The target is the His-Xaa-Ser system protein HxsD from Bacteroidales.

Target sequence: MTDFRKIAENFIRFSVDTQIYNDTVISKVLYWLTDSYLISRNTSTDTIQSIELKKKEGIFIQEEIDQLERKLNQDFIDYKVRDIVGQETHNIRDILYVKAFANNDEFEDYMLTGE

Starting minibinder sequence: SNDLEELKEKFEYAKKLAKKKGKYSILKKLIFNRIEKVIKLWEMLPYIPEETKKGIKEFISVIDETIKLLENQ

Predicted structure:
Amino acid sequence: MTDFRKIAENFIRFSVDTQIYNDTVISKVLYWLTDSYLISRNTSTDTIQSIELKKKEGIFIQEEIDQLERKLNQDFIDYKVRDIVGQETHNIRDILYVKAFANNDEFEDYMLTGE
Amino acid sequence: SNDLEELKEKFEYAKKLAKKKGKYSILKKLIFNRIEKVIKLWEMLPYIPEETKKGIKEFISVIDETIKLLENQ
């Protein structure tokens, strides 16, 4: 998460590198904000998504902005880690299921050829 | 919590068992490199949130399944 700043009294913008954070991770991080903010997601470049948070009522005070920035930084890391662990868990289980249905020679040949 | 240490201990046992069974080279390419990636990722974090600890327990179960498969060979 980069370029986190207030752009109006009730409006915050930040950027997310989509090569690091896929759409699932971004959506999970933003889900918890939908009760408090109007959220807009825009493609800025092929690898950057611009995200805007509009406060539904009132204006941002600095303490709130600082807490939001810390929370978002932490949540992006947290959901990225969960996404990686989930992917590797799934990948290993797929490999184990192939092994359960094939003898050792077929399993080895299949995995080495990438089929 | 000691879930990361449990993961590491089971990983070392799985590697020893794979070597004993003559399967280490194959399992390193397919499974063990993925486990090592997860361990290194967890070691880089200053803390582990409760929701993320659930992911460790799921991942430990995959190592247990790998060990069980090797023991039945």

All structures and binding effects described here are computed rather than measured, and they may be mistaken.

## Val38 and Thr66

Changing the binder's Val38 to Ala and Thr66 to Ile brings a large predicted loss. In the starting design, which is the first template, Val38 on helix 2 rests against target Glu88, while Thr66 on helix 3 only grazes target Ile92 and Leu96. The variant has no reliable docked arrangement. Alanine may leave a gap, or isoleucine may crowd the helices, but the two effects cannot be separated.

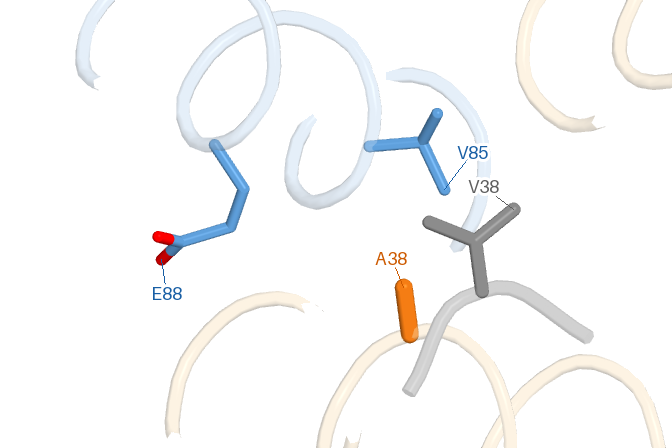
Val38 to Ala near target Val85 and Glu88, with the old side chain gray, the new one orange and target residues blue, as in all close-ups. Dashes in these pictures mark polar contacts in a single prediction; the text goes by what most predictions agree on, which may be fewer bonds.

## Trp42

Trp42 to Val is computed to be favorable. The tryptophan on helix 2 lies against target Val85, whereas the valine makes no consistent contact with the target. Losing a contact does not explain a gain, though a smaller side chain might let the helices settle more comfortably. This variant becomes the template.

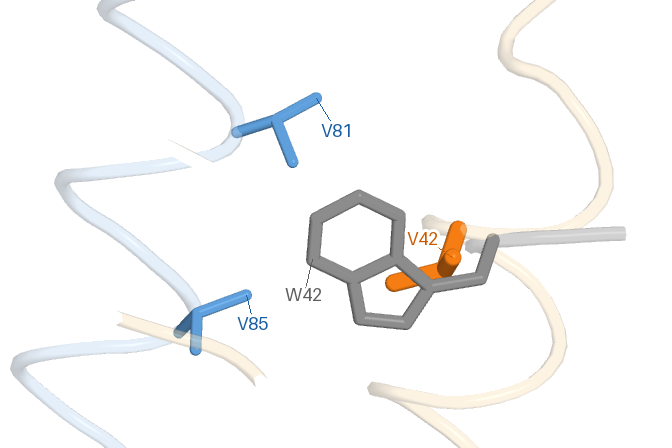
Trp42 to Val, with target Val81 and Val85.

## Ser61 and Glu65

Ser61 to Lys, together with Glu65 to Ile, is computed to be strongly unfavorable. Both original residues face target Arg93 from helix 3, the serine forming a hydrogen bond and the glutamate a salt bridge. The variant cannot be placed on the target with confidence. Removing a negative charge and adding a positive one beside an arginine is a plausible cause, although neither change is tested alone.

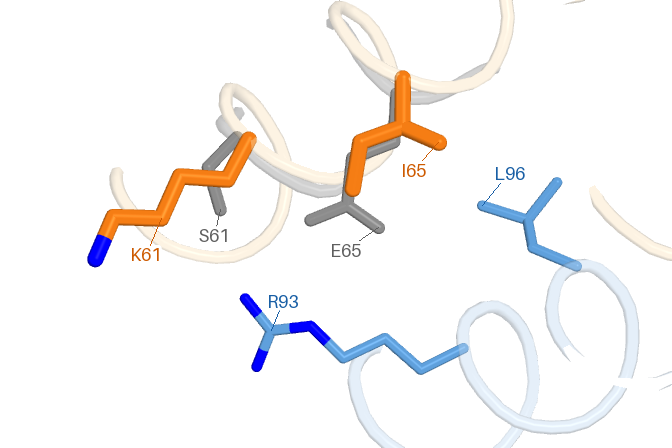
Ser61 to Lys and Glu65 to Ile near target Arg93 and Leu96, with the variant overlaid on the template's pose.

## Thr52

A large predicted loss follows from Thr52 to Val. This helix 3 threonine lightly touches target Asp78, Val81 and Arg82, and the valine packs against Arg82. The binder's Pro49 trades Asp78 for Arg82, and its Glu51 and Lys23 gain salt bridges to target Arg82 and Asp105, while its Glu58 and Val62 stop packing against target Arg93.

Threonine and valine are nearly the same shape, so the hydroxyl probably matters among these charged neighbors. New salt bridges alone do not make a better design.

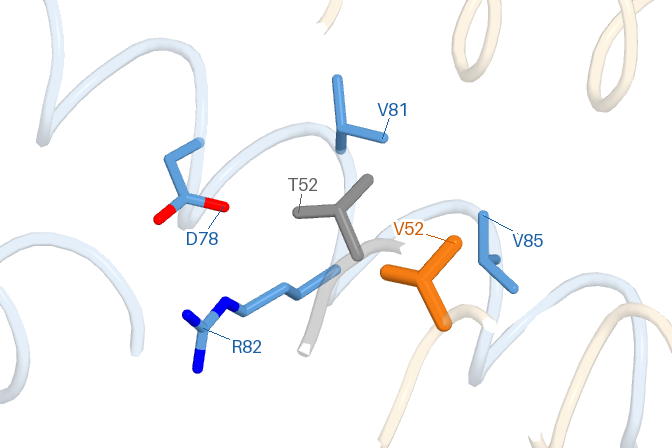
Thr52 to Val, with target Asp78, Val81, Arg82 and Val85.

## Ile35

Ile35 to Asp produces a large predicted loss. The isoleucine on helix 2 only brushes target Ile92, yet with aspartate no dependable complex emerges. A charge is costly to bury in hydrophobic surroundings, and this one could also repel target Glu88 or disturb the binder's own core.

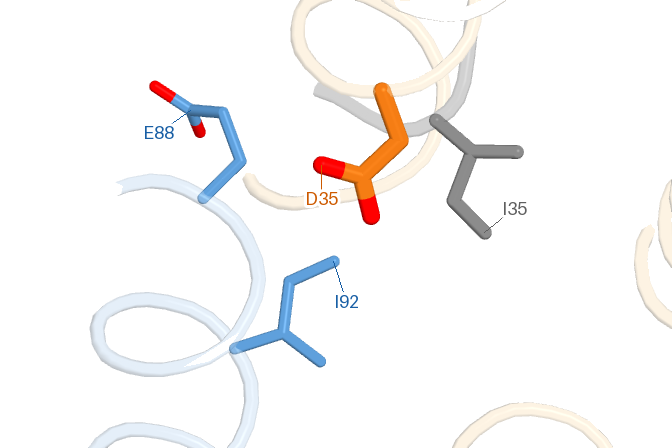
Ile35 to Asp near target Glu88 and Ile92, with the variant overlaid on the template's pose.

## Ser61

With Ser61 to Gln, predicted binding is essentially unchanged. The hydrogen bond to target Arg93 gives way to a glancing contact, and the binder's Leu30, Leu41 and Glu58 lose their packing against target Phe107, Val81 and Arg93, respectively. The serine's hydrogen bond therefore looks dispensable, at least with a neutral polar replacement. The template keeps Ser61.

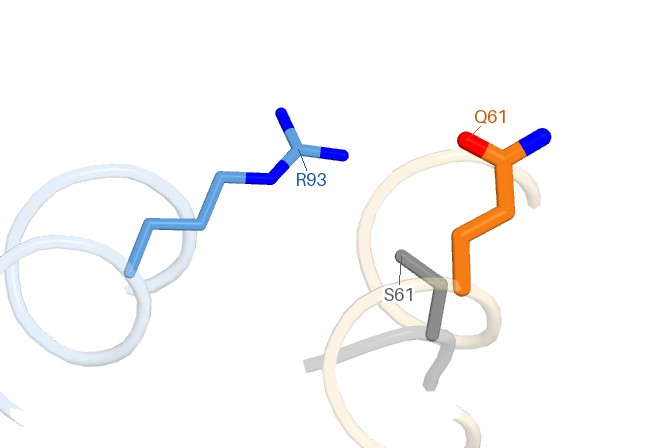
Ser61 to Gln, with target Arg93.

## Tyr47

Tyr47 to Ser is computed to be about neutral. From the loop between helices 2 and 3, the tyrosine leans on target Gln74, while the serine has no lasting contact. A hydrogen bond from the binder's Gln73 to target Asn104 also disappears. The aromatic ring seems to contribute little, but removing it offers no advantage, so Tyr47 stays.

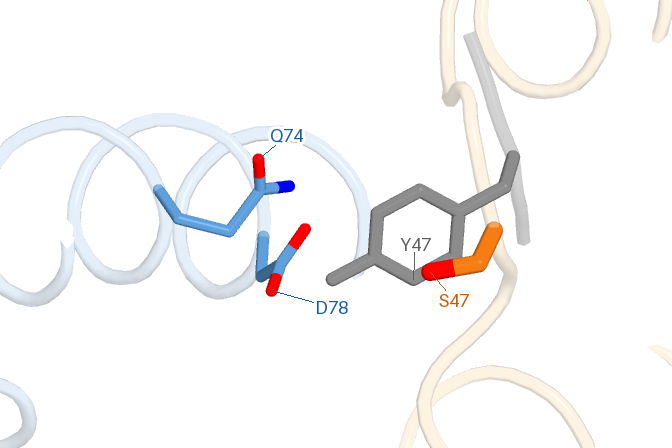
Tyr47 to Ser, with target Gln74 and Asp78.

## Arg34 and Glu58

Combining Arg34 to Glu with Glu58 to Ala gives a large predicted loss. Arg34 on helix 2 packs against target Glu88, Asn91 and Ile92 and forms a salt bridge with Glu88. Glu58 on helix 3 packs and pairs with target Arg93. The variant's placement is uncertain, perhaps because both charge pairs are removed and an acid now faces Glu88. The share due to each change is unknown.

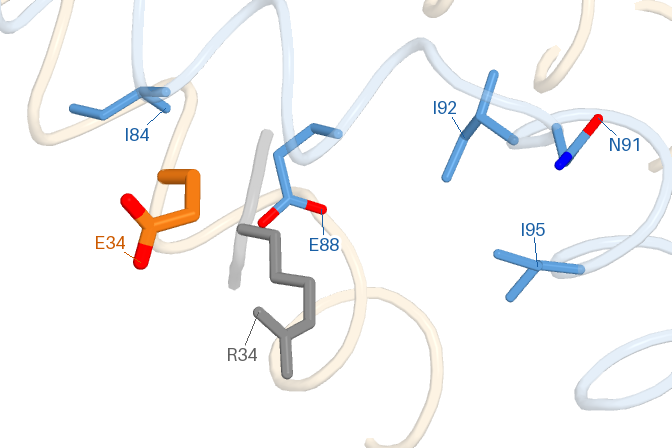
Arg34 to Glu, with target Ile84, Glu88, Asn91, Ile92 and Ile95.

## Arg34

On its own, Arg34 to Tyr is computed to be strongly unfavorable. Tyrosine packs against target Ile84 and Glu88 but gives up the salt bridge and the contacts with Asn91 and Ile92. The binder shifts: its Lys23 and Ile26 meet target Ala100, Lys23 loses a salt bridge to target Glu108, and Leu30 leaves target Ile95 and Phe107. Arginine's long stem and positive tip apparently help hold helix 2 in register.

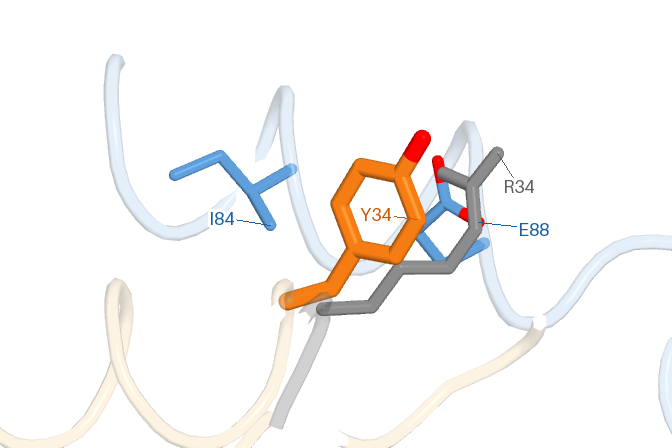
Arg34 to Tyr near target Ile84 and Glu88, with the old binder overlaid on the new pose.

## Ile26 and Lys37

Ile26 to Leu and Lys37 to His together cause a large predicted loss. On helix 2, Ile26 lies against target Glu108, and Lys37 supplies a second salt bridge to target Glu88. No convincing pose is found for the variant. Histidine is shorter than lysine and mostly uncharged, so it is unlikely to preserve that bridge, but the different branching of leucine could also contribute.

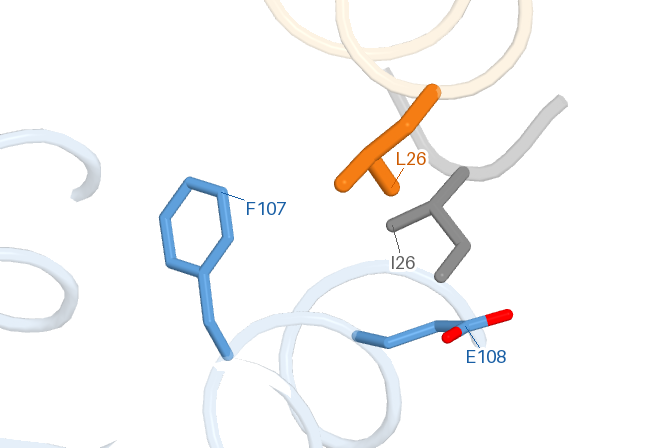
Ile26 to Leu, with target Phe107 and Glu108.

## Phe59

The change from Phe59 to Leu is computed to be very unfavorable. The ring on helix 3 spans target Glu88, Thr89 and Ile92, of which leucine retains only Thr89. The binder's Ile35 now packs against Ile92, but its Leu41, Glu58 and Gln73 lose contacts elsewhere. Being hydrophobic is apparently not enough here, and the site seems to need the breadth of a phenyl ring.

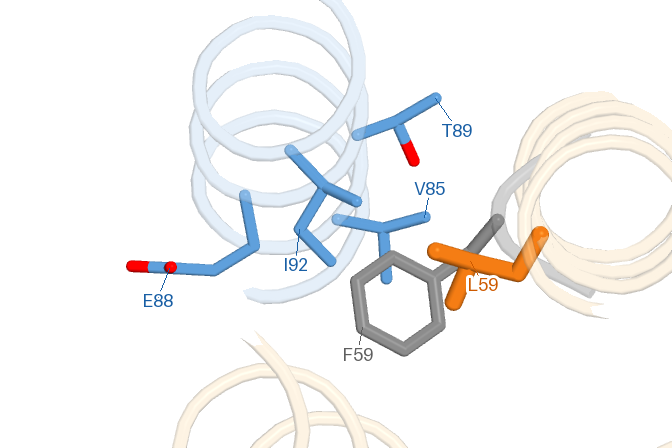
Phe59 to Leu, with target Val85, Glu88, Thr89 and Ile92.

## Ile56

Ile56 to Tyr leads to a large predicted loss. Either residue, on helix 3, just skims target Val85. The binder's Thr52 gains a hydrogen bond to target Asp78, while its Lys23 loses the salt bridge to target Glu108 and its Glu58 stops packing against target Arg93. These differences do not readily explain so large an effect, and the bulky ring may instead strain the binder's own packing.

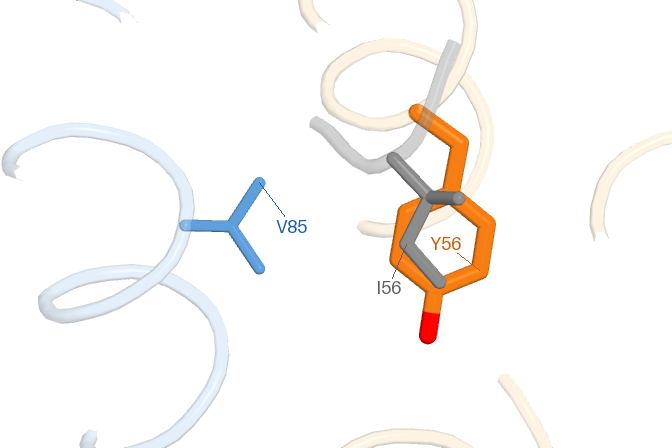
Ile56 to Tyr, with target Val85.

## Ile26 and Phe59

For Ile26 to His with Phe59 to Tyr, the result is a large predicted loss. In the template, Ile26 meets target Glu108 and Phe59 covers target Glu88, Thr89 and Ile92, but the variant yields no trustworthy arrangement. Tyrosine keeps the ring and adds a hydroxyl, which may lack room or a hydrogen-bond partner. The histidine could equally be responsible.

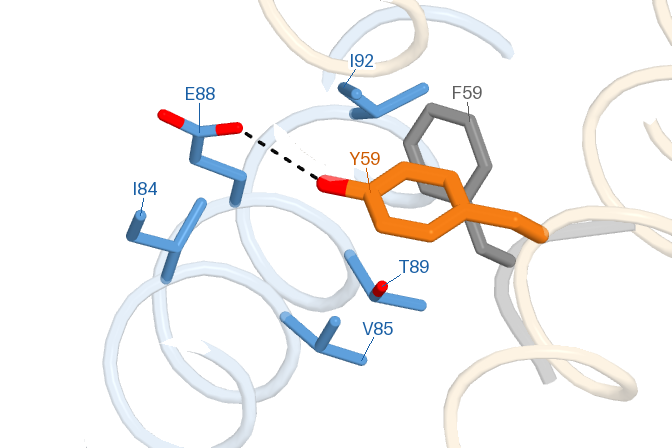
Phe59 to Tyr, with target Ile84, Val85, Glu88, Thr89 and Ile92.

## Leu45 and Glu58

Leu45 to Met, paired with Glu58 to His, is computed to be strongly unfavorable. Leu45 in the loop packs against target Val81, and Glu58 makes its salt bridge with target Arg93. With both replaced, the docking becomes unreliable. Histidine puts a rigid ring in place of a flexible acid, and methionine reshapes a hydrophobic contact, so either could be at fault.

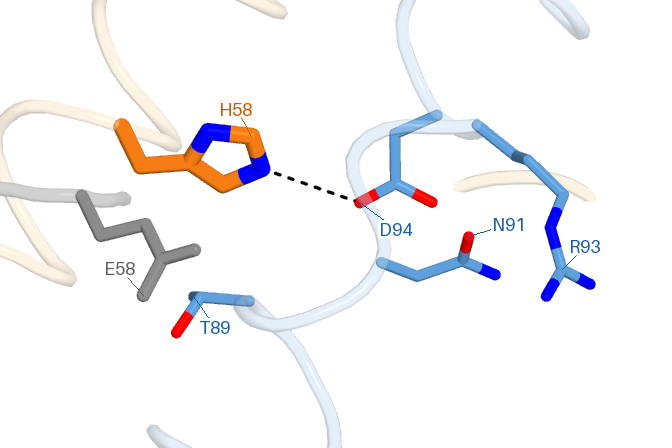
Glu58 to His, with target Thr89, Asn91, Arg93 and Asp94.

## Glu58

Glu58 to Gln makes little predicted difference. The salt bridge and packing with target Arg93 are replaced by light contacts with Thr89 and Arg93, and the binder's Gln73 loses its hydrogen bond to target Asn104. Glutamine keeps glutamate's shape and polarity without its charge, which suggests that this salt bridge is not essential. Its absence alone probably does not explain the two earlier paired losses involving this position. Glu58 remains in the template.

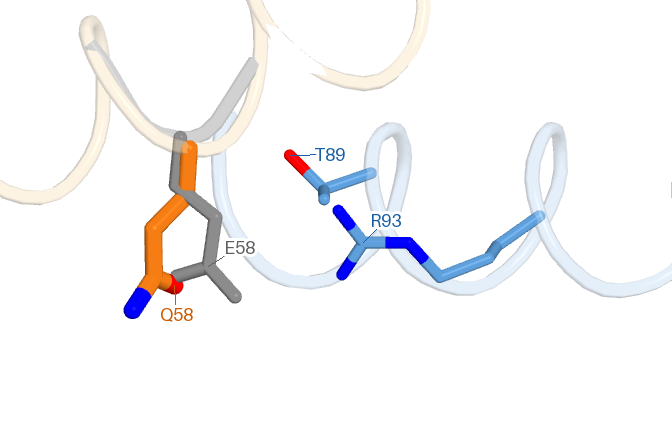
Glu58 to Gln, with target Thr89 and Arg93.

## Ile31

Replacing Ile31 with Leu results in a large predicted loss. From helix 2, isoleucine reaches both target Ile92 and Ile95, whereas leucine reaches only Ile92. The binder's Arg34 also stops packing against target Asn91. The two side chains are isomers, so the position of the branch seems to decide how well they fit this hydrophobic patch.

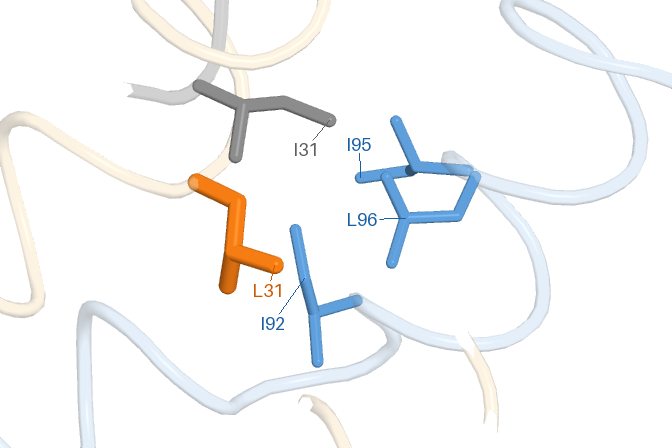
Ile31 to Leu, with target Ile92, Ile95 and Leu96.

## Pro46 and Leu69

Pro46 to Ser, together with Leu69 to Phe, gives a predicted gain. The loop proline has no persistent target contact, while serine hydrogen-bonds to target Gln74 through both side chain and backbone. On helix 3, Leu69 packs against target Leu96, and phenylalanine extends that contact to Lys99.

The binder's Ile31, Lys37 and Leu41 gain packing against target Leu96, Glu88 and Lys80, respectively. In exchange, its Leu30, Leu41 and Gln73 lose contacts with target Phe107, Val81 and Asn104. Serine offers hydrogen-bond donors that proline lacks, and phenylalanine offers more hydrophobic surface, so either or both may account for the gain. Both changes enter the template.

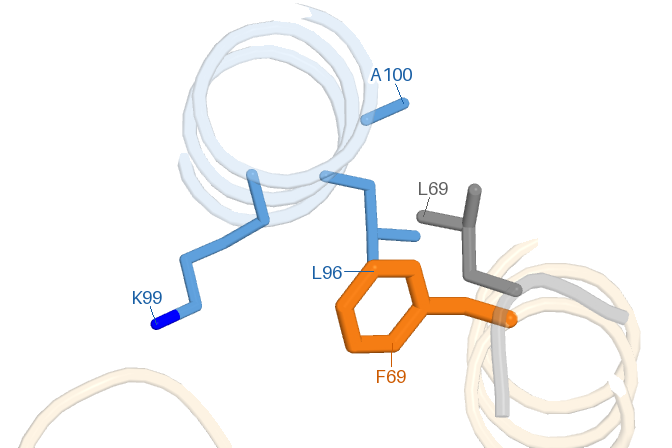
Leu69 to Phe, with target Leu96, Lys99 and Ala100.

## Glu65

Glu65 to Arg is computed to be highly unfavorable. The glutamate lies against target Arg93 and forms a salt bridge with it, and the arginine variant has no well-defined position on the target. Repulsion between the two arginines is a likely reason. The earlier paired loss with isoleucine here also fits a need for the acid, without proving it.

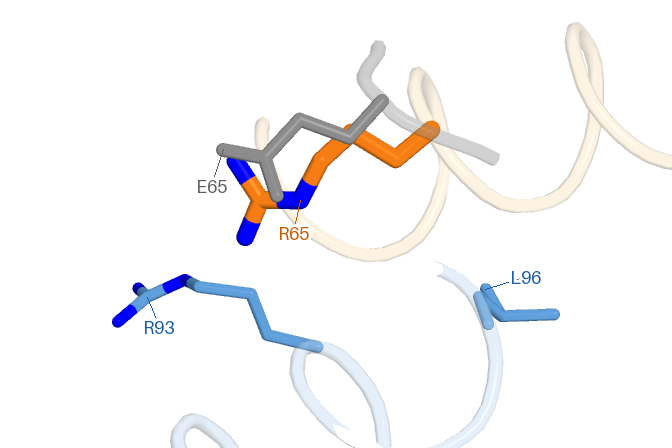
Glu65 to Arg, with target Arg93 and Leu96.

## Glu58

A large predicted loss accompanies Glu58 to Tyr. In the current template, the glutamate packs against target Thr89 and Arg93 and pairs with Arg93, but with tyrosine no credible complex forms in the model. Since glutamine was tolerated on the previous template, the bulk and rigidity of the ring are likelier causes than the missing charge.

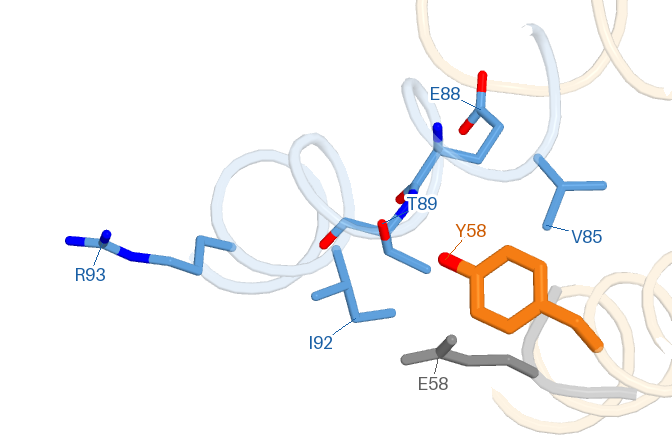
Glu58 to Tyr, with target Val85, Glu88, Thr89, Ile92 and Arg93.

## The resulting design

The best design carries Trp42 to Val, Pro46 to Ser and Leu69 to Phe. It shows a large predicted gain over the starting design, and its interface is modelled with confidence.

Final sequence: SNDLEELKEKFEYAKKLAKKKGKYSILKKLIFNRIEKVIKLVEMLSYIPEETKKGIKEFISVIDETIKFLENQ

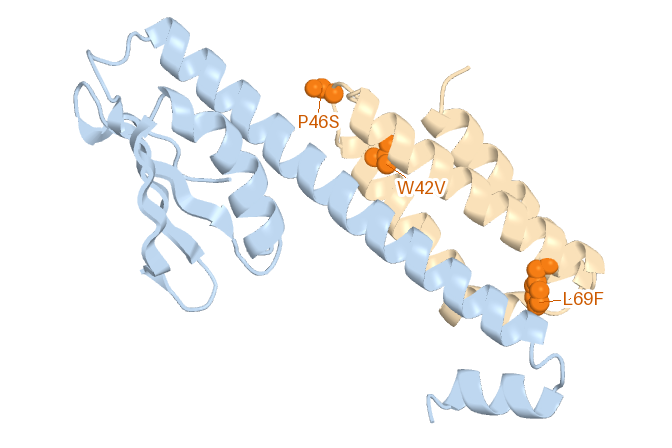
The whole final complex, with the target pale blue, the binder pale orange and the side chains that differ from the start as orange spheres.

## What the target wants

The predictions favor closely fitted hydrophobic side chains around target Ile92, Ile95 and Leu96, notably the binder's Ile31 and Phe59. They also favor complementary charges on either side: the binder's Arg34, and probably Lys37, against target Glu88, and its Glu65 against target Arg93. Binder positions 58 and 61 each accept glutamine, and position 47 can do without its ring.

Toward the ends of the interface, the predictions favor the binder's Thr52, which in the final design hydrogen-bonds to target Asp78 and Arg82. They also prefer valine to tryptophan at binder position 42, and support the combination of Ser46 at target Gln74 with Phe69 against target Leu96 and Lys99.

The changes to avoid in the binder, by these predictions, are positive charge facing target Arg93, an acid at position 35, tyrosine at 34, 56 or 58, and seemingly mild swaps such as leucine at 31 or 59 and valine at 52.